Mutational analysis of a nanobody against H/ACA ribonucleoprotein complex subunit 2

The starting design is a nanobody that rests all three of its CDR loops on H/ACA ribonucleoprotein complex subunit 2 from Tubulinosematidae. All structures and binding effects described here come from computation, and none has been measured.

Target sequence: MTTSSIDPRATPLASEDQCSQLYTKIKILRNAKNVRIGINEVTKVLNDGKAQLVAIAADIVPFEIIQTLPMICEDKNVSFIFCRSSAALGNATGVNRASACVIFYTNDNEYKRNDKIIKDLKLTLG

Starting nanobody: QVQLVESGGGLVQAGGSLRLSCVVSGSVSYIKTMGWYRQAPGKQRELVAAIKFLGSTEYVDSVKGRFTISKDNAKKTVYLQMNSLKPEDTADYFCNLKRMLNPSYEVWGQGTQVTVSS

Structure prediction before any mutation:
Amino acid sequence: MTTSSIDPRATPLASEDQCSQLYTKIKILRNAKNVRIGINEVTKVLNDGKAQLVAIAADIVPFEIIQTLPMICEDKNVSFIFCRSSAALGNATGVNRASACVIFYTNDNEYKRNDKIIKDLKLTLG
Amino acid sequence: QVQLVESGGGLVQAGGSLRLSCVVSGSVSYIKTMGWYRQAPGKQRELVAAIKFLGSTEYVDSVKGRFTISKDNAKKTVYLQMNSLKPEDTADYFCNLKRMLNPSYEVWGQGTQVTVSS
Repeated sequence: MTTSSIDPRATPLASEDQCSQLYTKIKILRNAKNVRIGINEVTKVLNDGKAQLVAIAADIVPFEIIQTLPMICEDKNVSFIFCRSSAALGNATGVNRASACVIFYTNDNEYKRNDKIIKDLKLTLG
Repeated sequence: QVQLVESGGGLVQAGGSLRLSCVVSGSVSYIKTMGWYRQAPGKQRELVAAIKFLGSTEYVDSVKGRFTISKDNAKKTVYLQMNSLKPEDTADYFCNLKRMLNPSYEVWGQGTQVTVSS
């Protein structure tokens, strides 16, 4: 029996290597004001117009908890990708709990260096 | 590398129909948006229709109800069905592709000419 428990609706799905790169960039940016975690915070940032990428945990049960995030991203013209583990996502952000989603965004005060890191991540994933 | 190849253009009488095809060749992971743009002589290139990753569509007002964009993911092809064609639809039609994770690296096709005669 395969170990796949990923809902088929979780697409696009990052590979294990892509997830590792994603988690590394989150760790670099988590103390900067370029990353927010959780559905409420991600939704707020999506409405701000500064969002660059949303990572969504594919293993969230039930899937309905996160199912509207791709639709909001598409409506706002924001790129999104599913990562494989909410536990790993939470660990990358520095919390000791599973996290459903993370958003990368630019801010006006530190946008040059951190924007490049986010851009490089998108190139690497993409 | 990713390439786009359009086909299906030609000369058609007003009121007629054409179906444009755009085939994606090469390796591409996830496509955020595919679209059709058009450019008449002396005019700026304008969006005609787009289809996004989840299937939502977008049309310029002048073609709503007459044109339909669709895709076939298995064939890596996007279509533009153009009905009730008008002379004002005469233009070069270009296929465009934006990647989910790297949308600044757009891919454009070479274009296919559509000419609508009175």

Residues are numbered sequentially along each chain, without an antibody scheme. In CDR1, Y30 lies against target P12 and K32 against target N77. CDR2 gathers around E74 on a target helix, with hydrogen bonds from K52, S56 and the backbones of F53 and L54. In CDR3, M100 meets target P12, S79 and F80, while L101, N102 and Y105 reach the target's C-terminal end.

Round 1 makes L54V in CDR2, and computed binding goes down sharply. The leucine lies against P70, M71 and E74 of the target helix, whereas the variant has no reliable pose. Valine is also hydrophobic, but it is shorter and branches nearer the backbone, so it may be unable to reach the same surface.

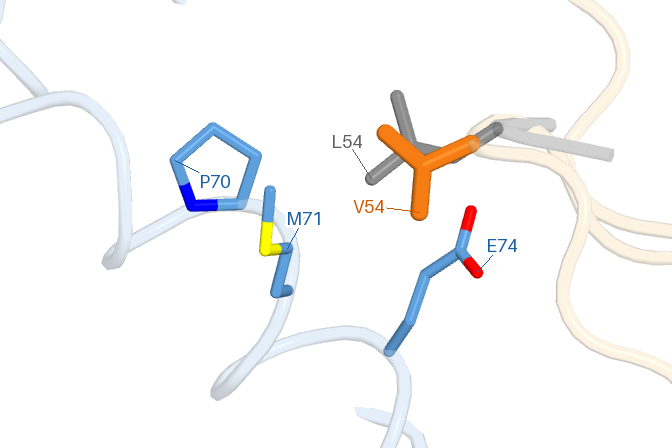
L54V beside target P70, M71 and E74, with the old side chain in gray, the new one in orange and target residues in blue. Throughout, dashed lines are the polar contacts of just the one model drawn; the text follows the consensus of the predictions, so the two can differ.

In round 2, M100G in CDR3 is predicted to destabilize the complex greatly. Methionine covers target P12, S79 and F80, and its backbone hydrogen bonds to S79. The glycine variant cannot be placed with confidence, plausibly because it loses the side chain's packing and loosens the loop.

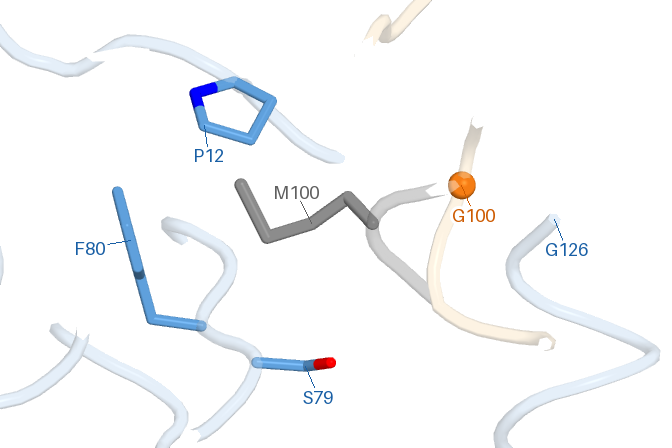
M100G with target P12, S79, F80 and G126.

Round 3 combines Y30F in CDR1 with F53Y in CDR2, and computed binding goes up. Binder position 30 gives up a hydrogen bond to the backbone of target L13 but stays against P12. The ring at binder position 53 still touches target T11, P12 and F80, and now has a hydroxyl and a hydrogen bond to T11. That bond may explain the gain, although neither mutation is tested alone. Both are carried forward.

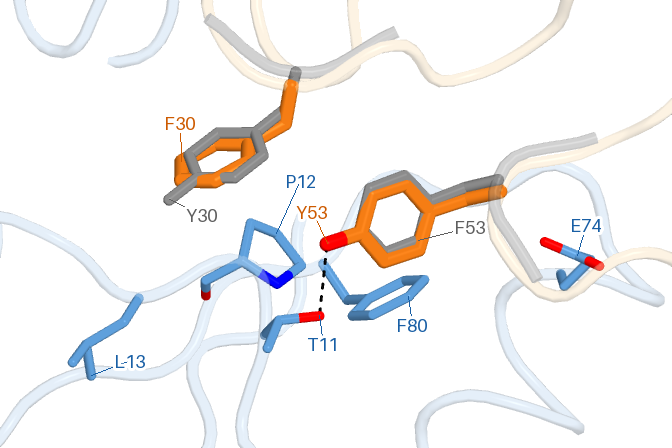
Y30F and F53Y with target T11, P12, L13, E74 and F80.

Round 4 pairs the reversion F30Y with M100L, and computed binding goes down. The restored tyrosine touches target P12 without recovering its bond to L13. Leucine keeps the backbone hydrogen bond to target S79 but no longer packs against that residue, and binder K52 loses its bonds to target E74 and N77. A branched side chain may fit less well than flexible methionine, but the reversion could also contribute.

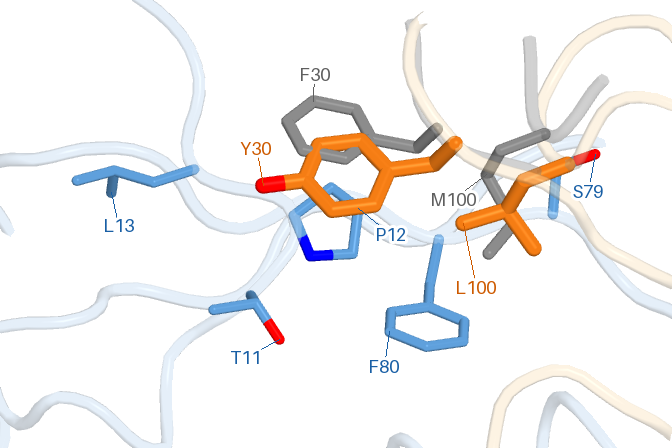
F30Y and M100L with target P12, L13, S79 and F80.

G55K in CDR2, the mutation of round 5, is predicted to destabilize the complex. In the best design so far, the glycine backbone hydrogen bonds to target E74. Lysine only grazes that glutamate despite its complementary charge, suggesting that the loop shape glycine permits matters more than a possible salt bridge.

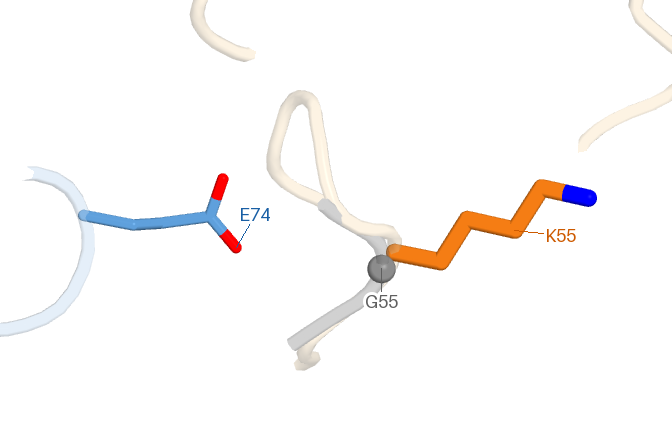
G55K beside target E74.

Round 6 introduces Y53Q, and computed binding goes down. Glutamine preserves the hydrogen bonds to target T11 and E74 and the contact with P12, but loses the packing against T11 and F80. Bonds made by binder K32 and K52 are also disturbed. Polar contacts alone appear unable to replace the aromatic ring.

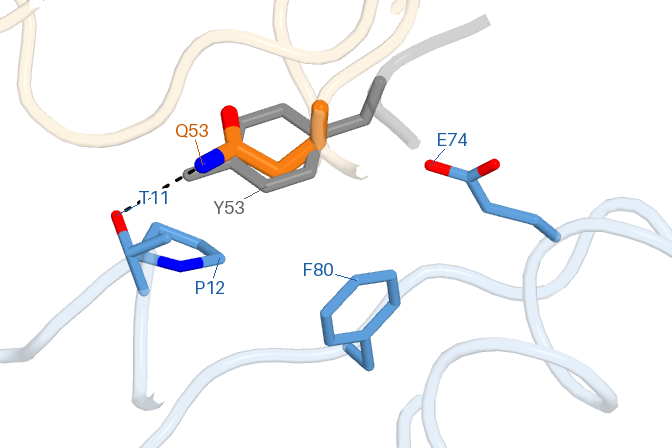
Y53Q with target T11, P12, E74 and F80.

With L54R in round 7, computed binding goes down steeply. The leucine by now touches target F80 as well as P70, M71 and E74, and its replacement leaves no dependable pose. Arginine could in principle pair with target E74, but a long, charged side chain probably fits this mostly nonpolar patch poorly.

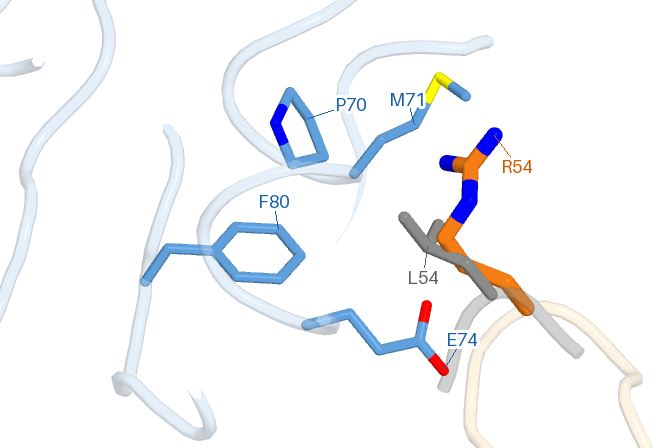
L54R with target P70, M71, E74 and F80.

Round 8 joins S56E in CDR2 to L101T in CDR3, a pair predicted to destabilize the complex severely. The serine hydrogen bonds to target E74, and the leucine rests on target I81, L125 and G126. No trustworthy pose emerges for the variant. Repulsion between the glutamates and lost hydrophobic contact from the smaller, polar threonine are both plausible causes.

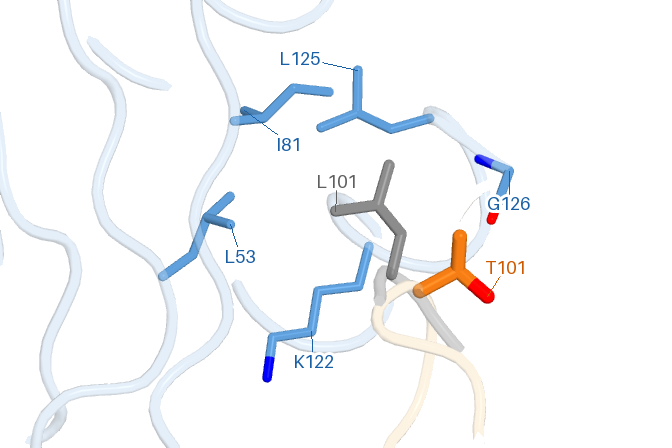
L101T, laid onto the earlier design's pose, with target L53, I81, K122, L125 and G126.

Round 9 makes L101F, which is predicted to stabilize the complex. Phenylalanine retains the contacts with target I81, L125 and G126 and extends to target L53 and K122. The larger ring seems to fill the space between the target's strands and its last helix more completely. Binder N102 also gains a hydrogen bond to the backbone of target K122, although binder K52 loses its bond to target N77 and binder M100 leaves target F80. L101F joins Y30F and F53Y in the best design so far.

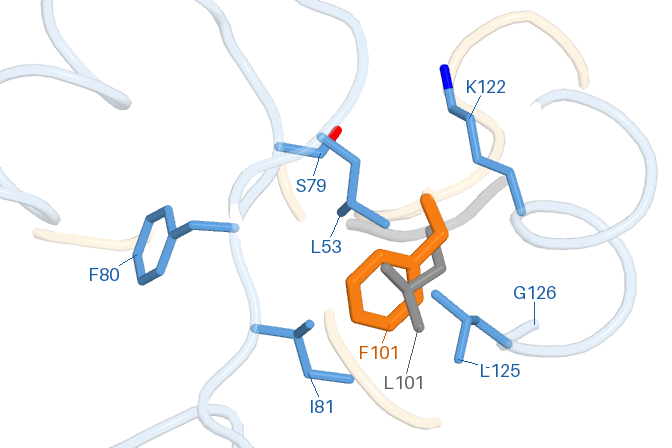
L101F with target L53, I81, K122, L125 and G126.

In round 10, Y53I is combined with Y105R in CDR3, and computed binding goes down by a wide margin. Isoleucine still touches target T11 and P12 but loses F80 and the hydrogen bonds to T11 and E74. Arginine finds no lasting partner where binder Y105 lay against target L123. Either lost ring could account for much of the effect.

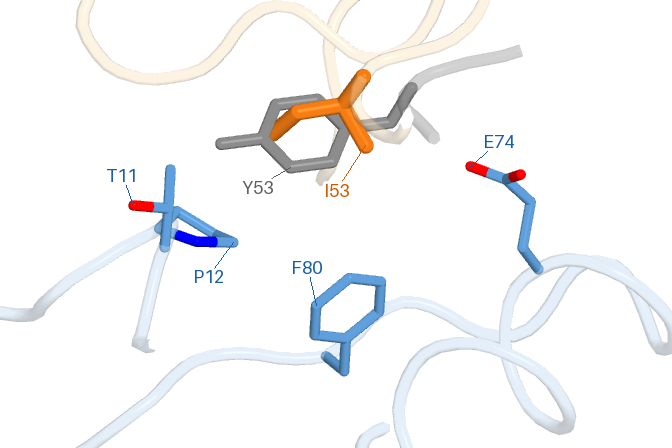
Y53I with target T11, P12, E74 and F80.

Round 11 tests N102F in CDR3, and computed binding goes down. Asparagine hydrogen bonds to the backbone of target K122 and G126 and packs against K122 and L123. Phenylalanine, whose side chain cannot form such bonds, touches only target L123, and binder Y105 loses its contact there. The end of this helix appears to suit a small polar partner.

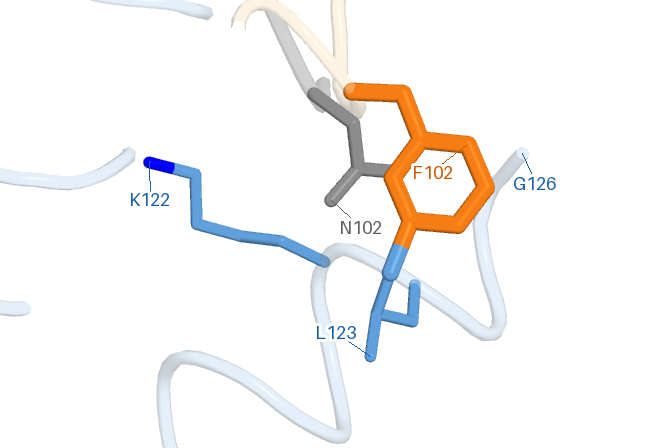
N102F with target K122, L123 and G126.

Y53L, in round 12, is predicted to destabilize the complex. Leucine merely brushes target T11, P12, E74 and F80, all of which tyrosine engages, and neighbouring binder L54 loses target F80. Together with Y53Q, this suggests that neither hydrophobicity nor hydrogen bonding is enough without a broad, flat ring.

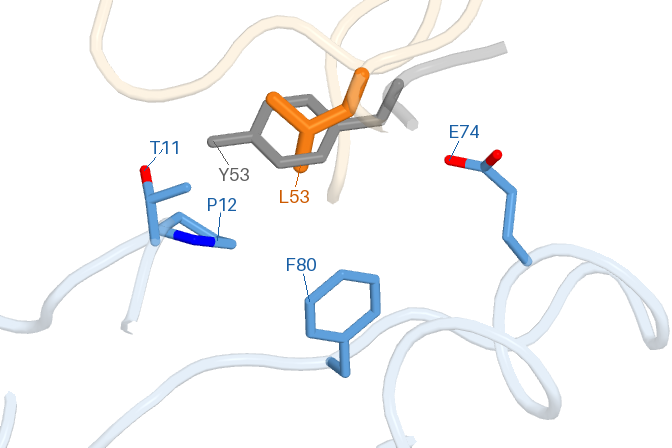
Y53L with target T11, P12, E74 and F80.

Round 13 makes F30W and F101Y, and computed binding goes down drastically. Binder F30 sits on target P12 and binder F101 among target L53, I81 and L125, but the variant cannot be positioned reliably. Tryptophan may be too bulky, or the added hydroxyl may be costly to bury; there are no contacts to decide between these explanations.

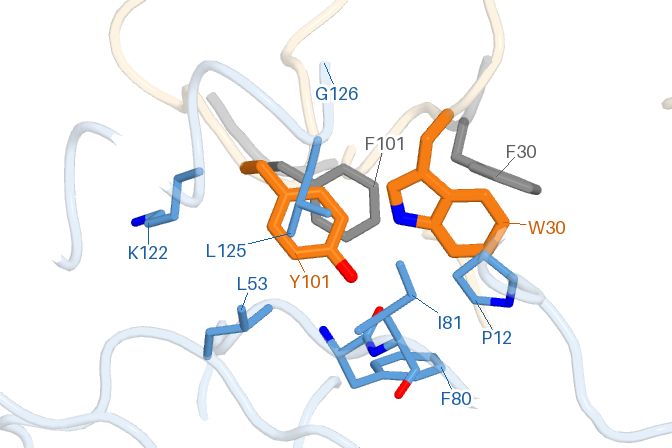
F30W and F101Y, laid onto the earlier design's pose, with target P12, L53, I81 and L125.

In round 14, K52R and N102D together are predicted to destabilize the complex. Arginine stays against target E74 but loses lysine's hydrogen bond to its backbone. Aspartate keeps only target L123, and binder Y105 again loses that contact. The bonds to target K122 and G126 probably disappear because aspartate lacks asparagine's amide donor, though the two mutations' effects cannot be separated.

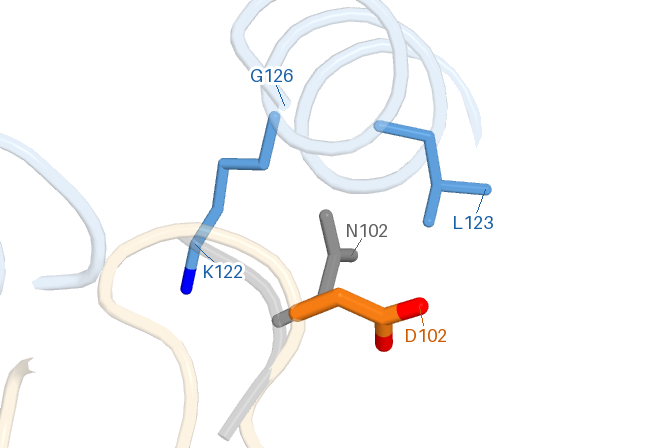
N102D with target K122, L123 and G126.

Round 15 introduces N102K, and computed binding goes down. Lysine lies against target L123 and G126 but makes neither of asparagine's hydrogen bonds, perhaps because it is too long to place its donor. As with phenylalanine and aspartate, binder Y105 comes away from target L123. New contacts between binder F101 and target S79 and F80 do not appear to compensate.

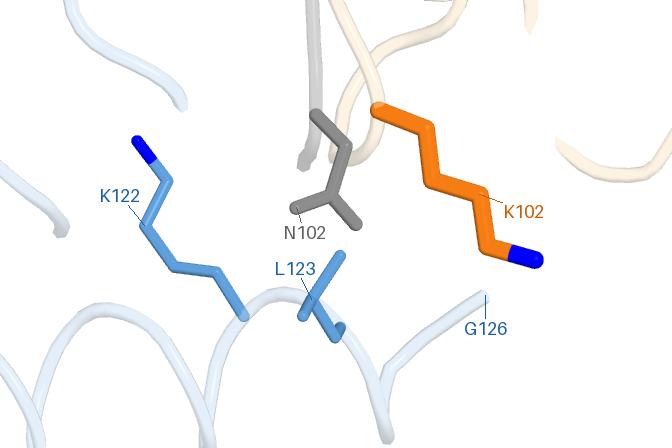
N102K with target K122, L123 and G126.

Round 16 combines F30K with Y53N, and the pair is predicted to destabilize the complex greatly. Lysine keeps target P12, reaches I81 and hydrogen bonds to Q18. Asparagine, however, retains only the backbone bond to target E74, giving up T11, P12 and F80. Losing the tyrosine is a likely cause given the earlier rounds, although F30K may share in the effect.

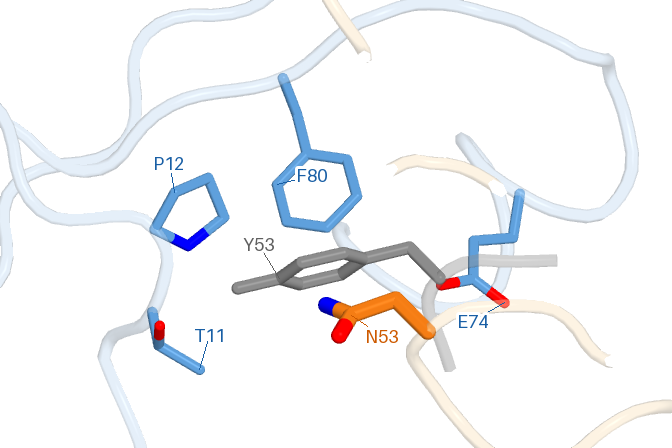
Y53N with target T11, P12, E74 and F80.

The best design overall is that of round 9, carrying Y30F, F53Y and L101F. Its computed binding is far above that of the starting design, and its interface is predicted with moderate confidence.

Final nanobody: QVQLVESGGGLVQAGGSLRLSCVVSGSVSFIKTMGWYRQAPGKQRELVAAIKYLGSTEYVDSVKGRFTISKDNAKKTVYLQMNSLKPEDTADYFCNLKRMFNPSYEVWGQGTQVTVSS

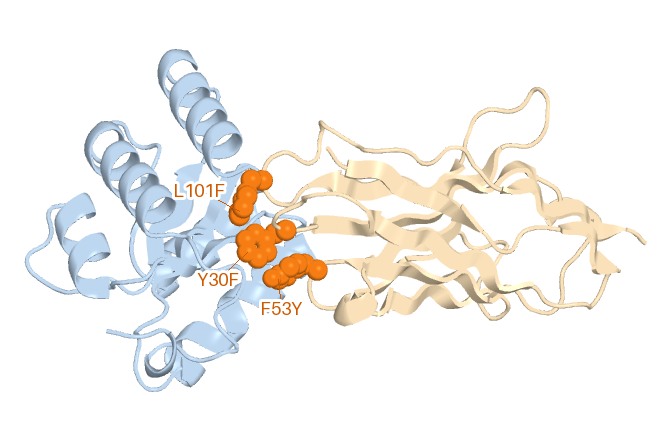
The whole final complex, with the target in pale blue, the binder in pale orange and the side chains of Y30F, F53Y and L101F as orange spheres.

Against this target, the predictions favor a binder that covers the nonpolar surfaces with closely fitting side chains. These are tyrosine at binder position 53 against target T11, P12 and F80, leucine at 54 against target P70 and M71, methionine at 100 against target P12 and S79, and phenylalanine at 101 among target L53, I81 and L125. They also favor small residues at the hydrogen bonding sites: glycine at 55 beside target E74, and asparagine at 102 for the target's C-terminal backbone. Binder F30, K52, S56 and Y105 belong to the favored design too, although they are only ever mutated alongside another position.

The predictions disfavor removing the ring at binder position 53, shortening or charging 54, stripping the side chain from 100, and replacing glycine 55 or asparagine 102 with something larger. No variant that introduces a charged residue raises computed binding, even where an opposite charge lies close by on the target.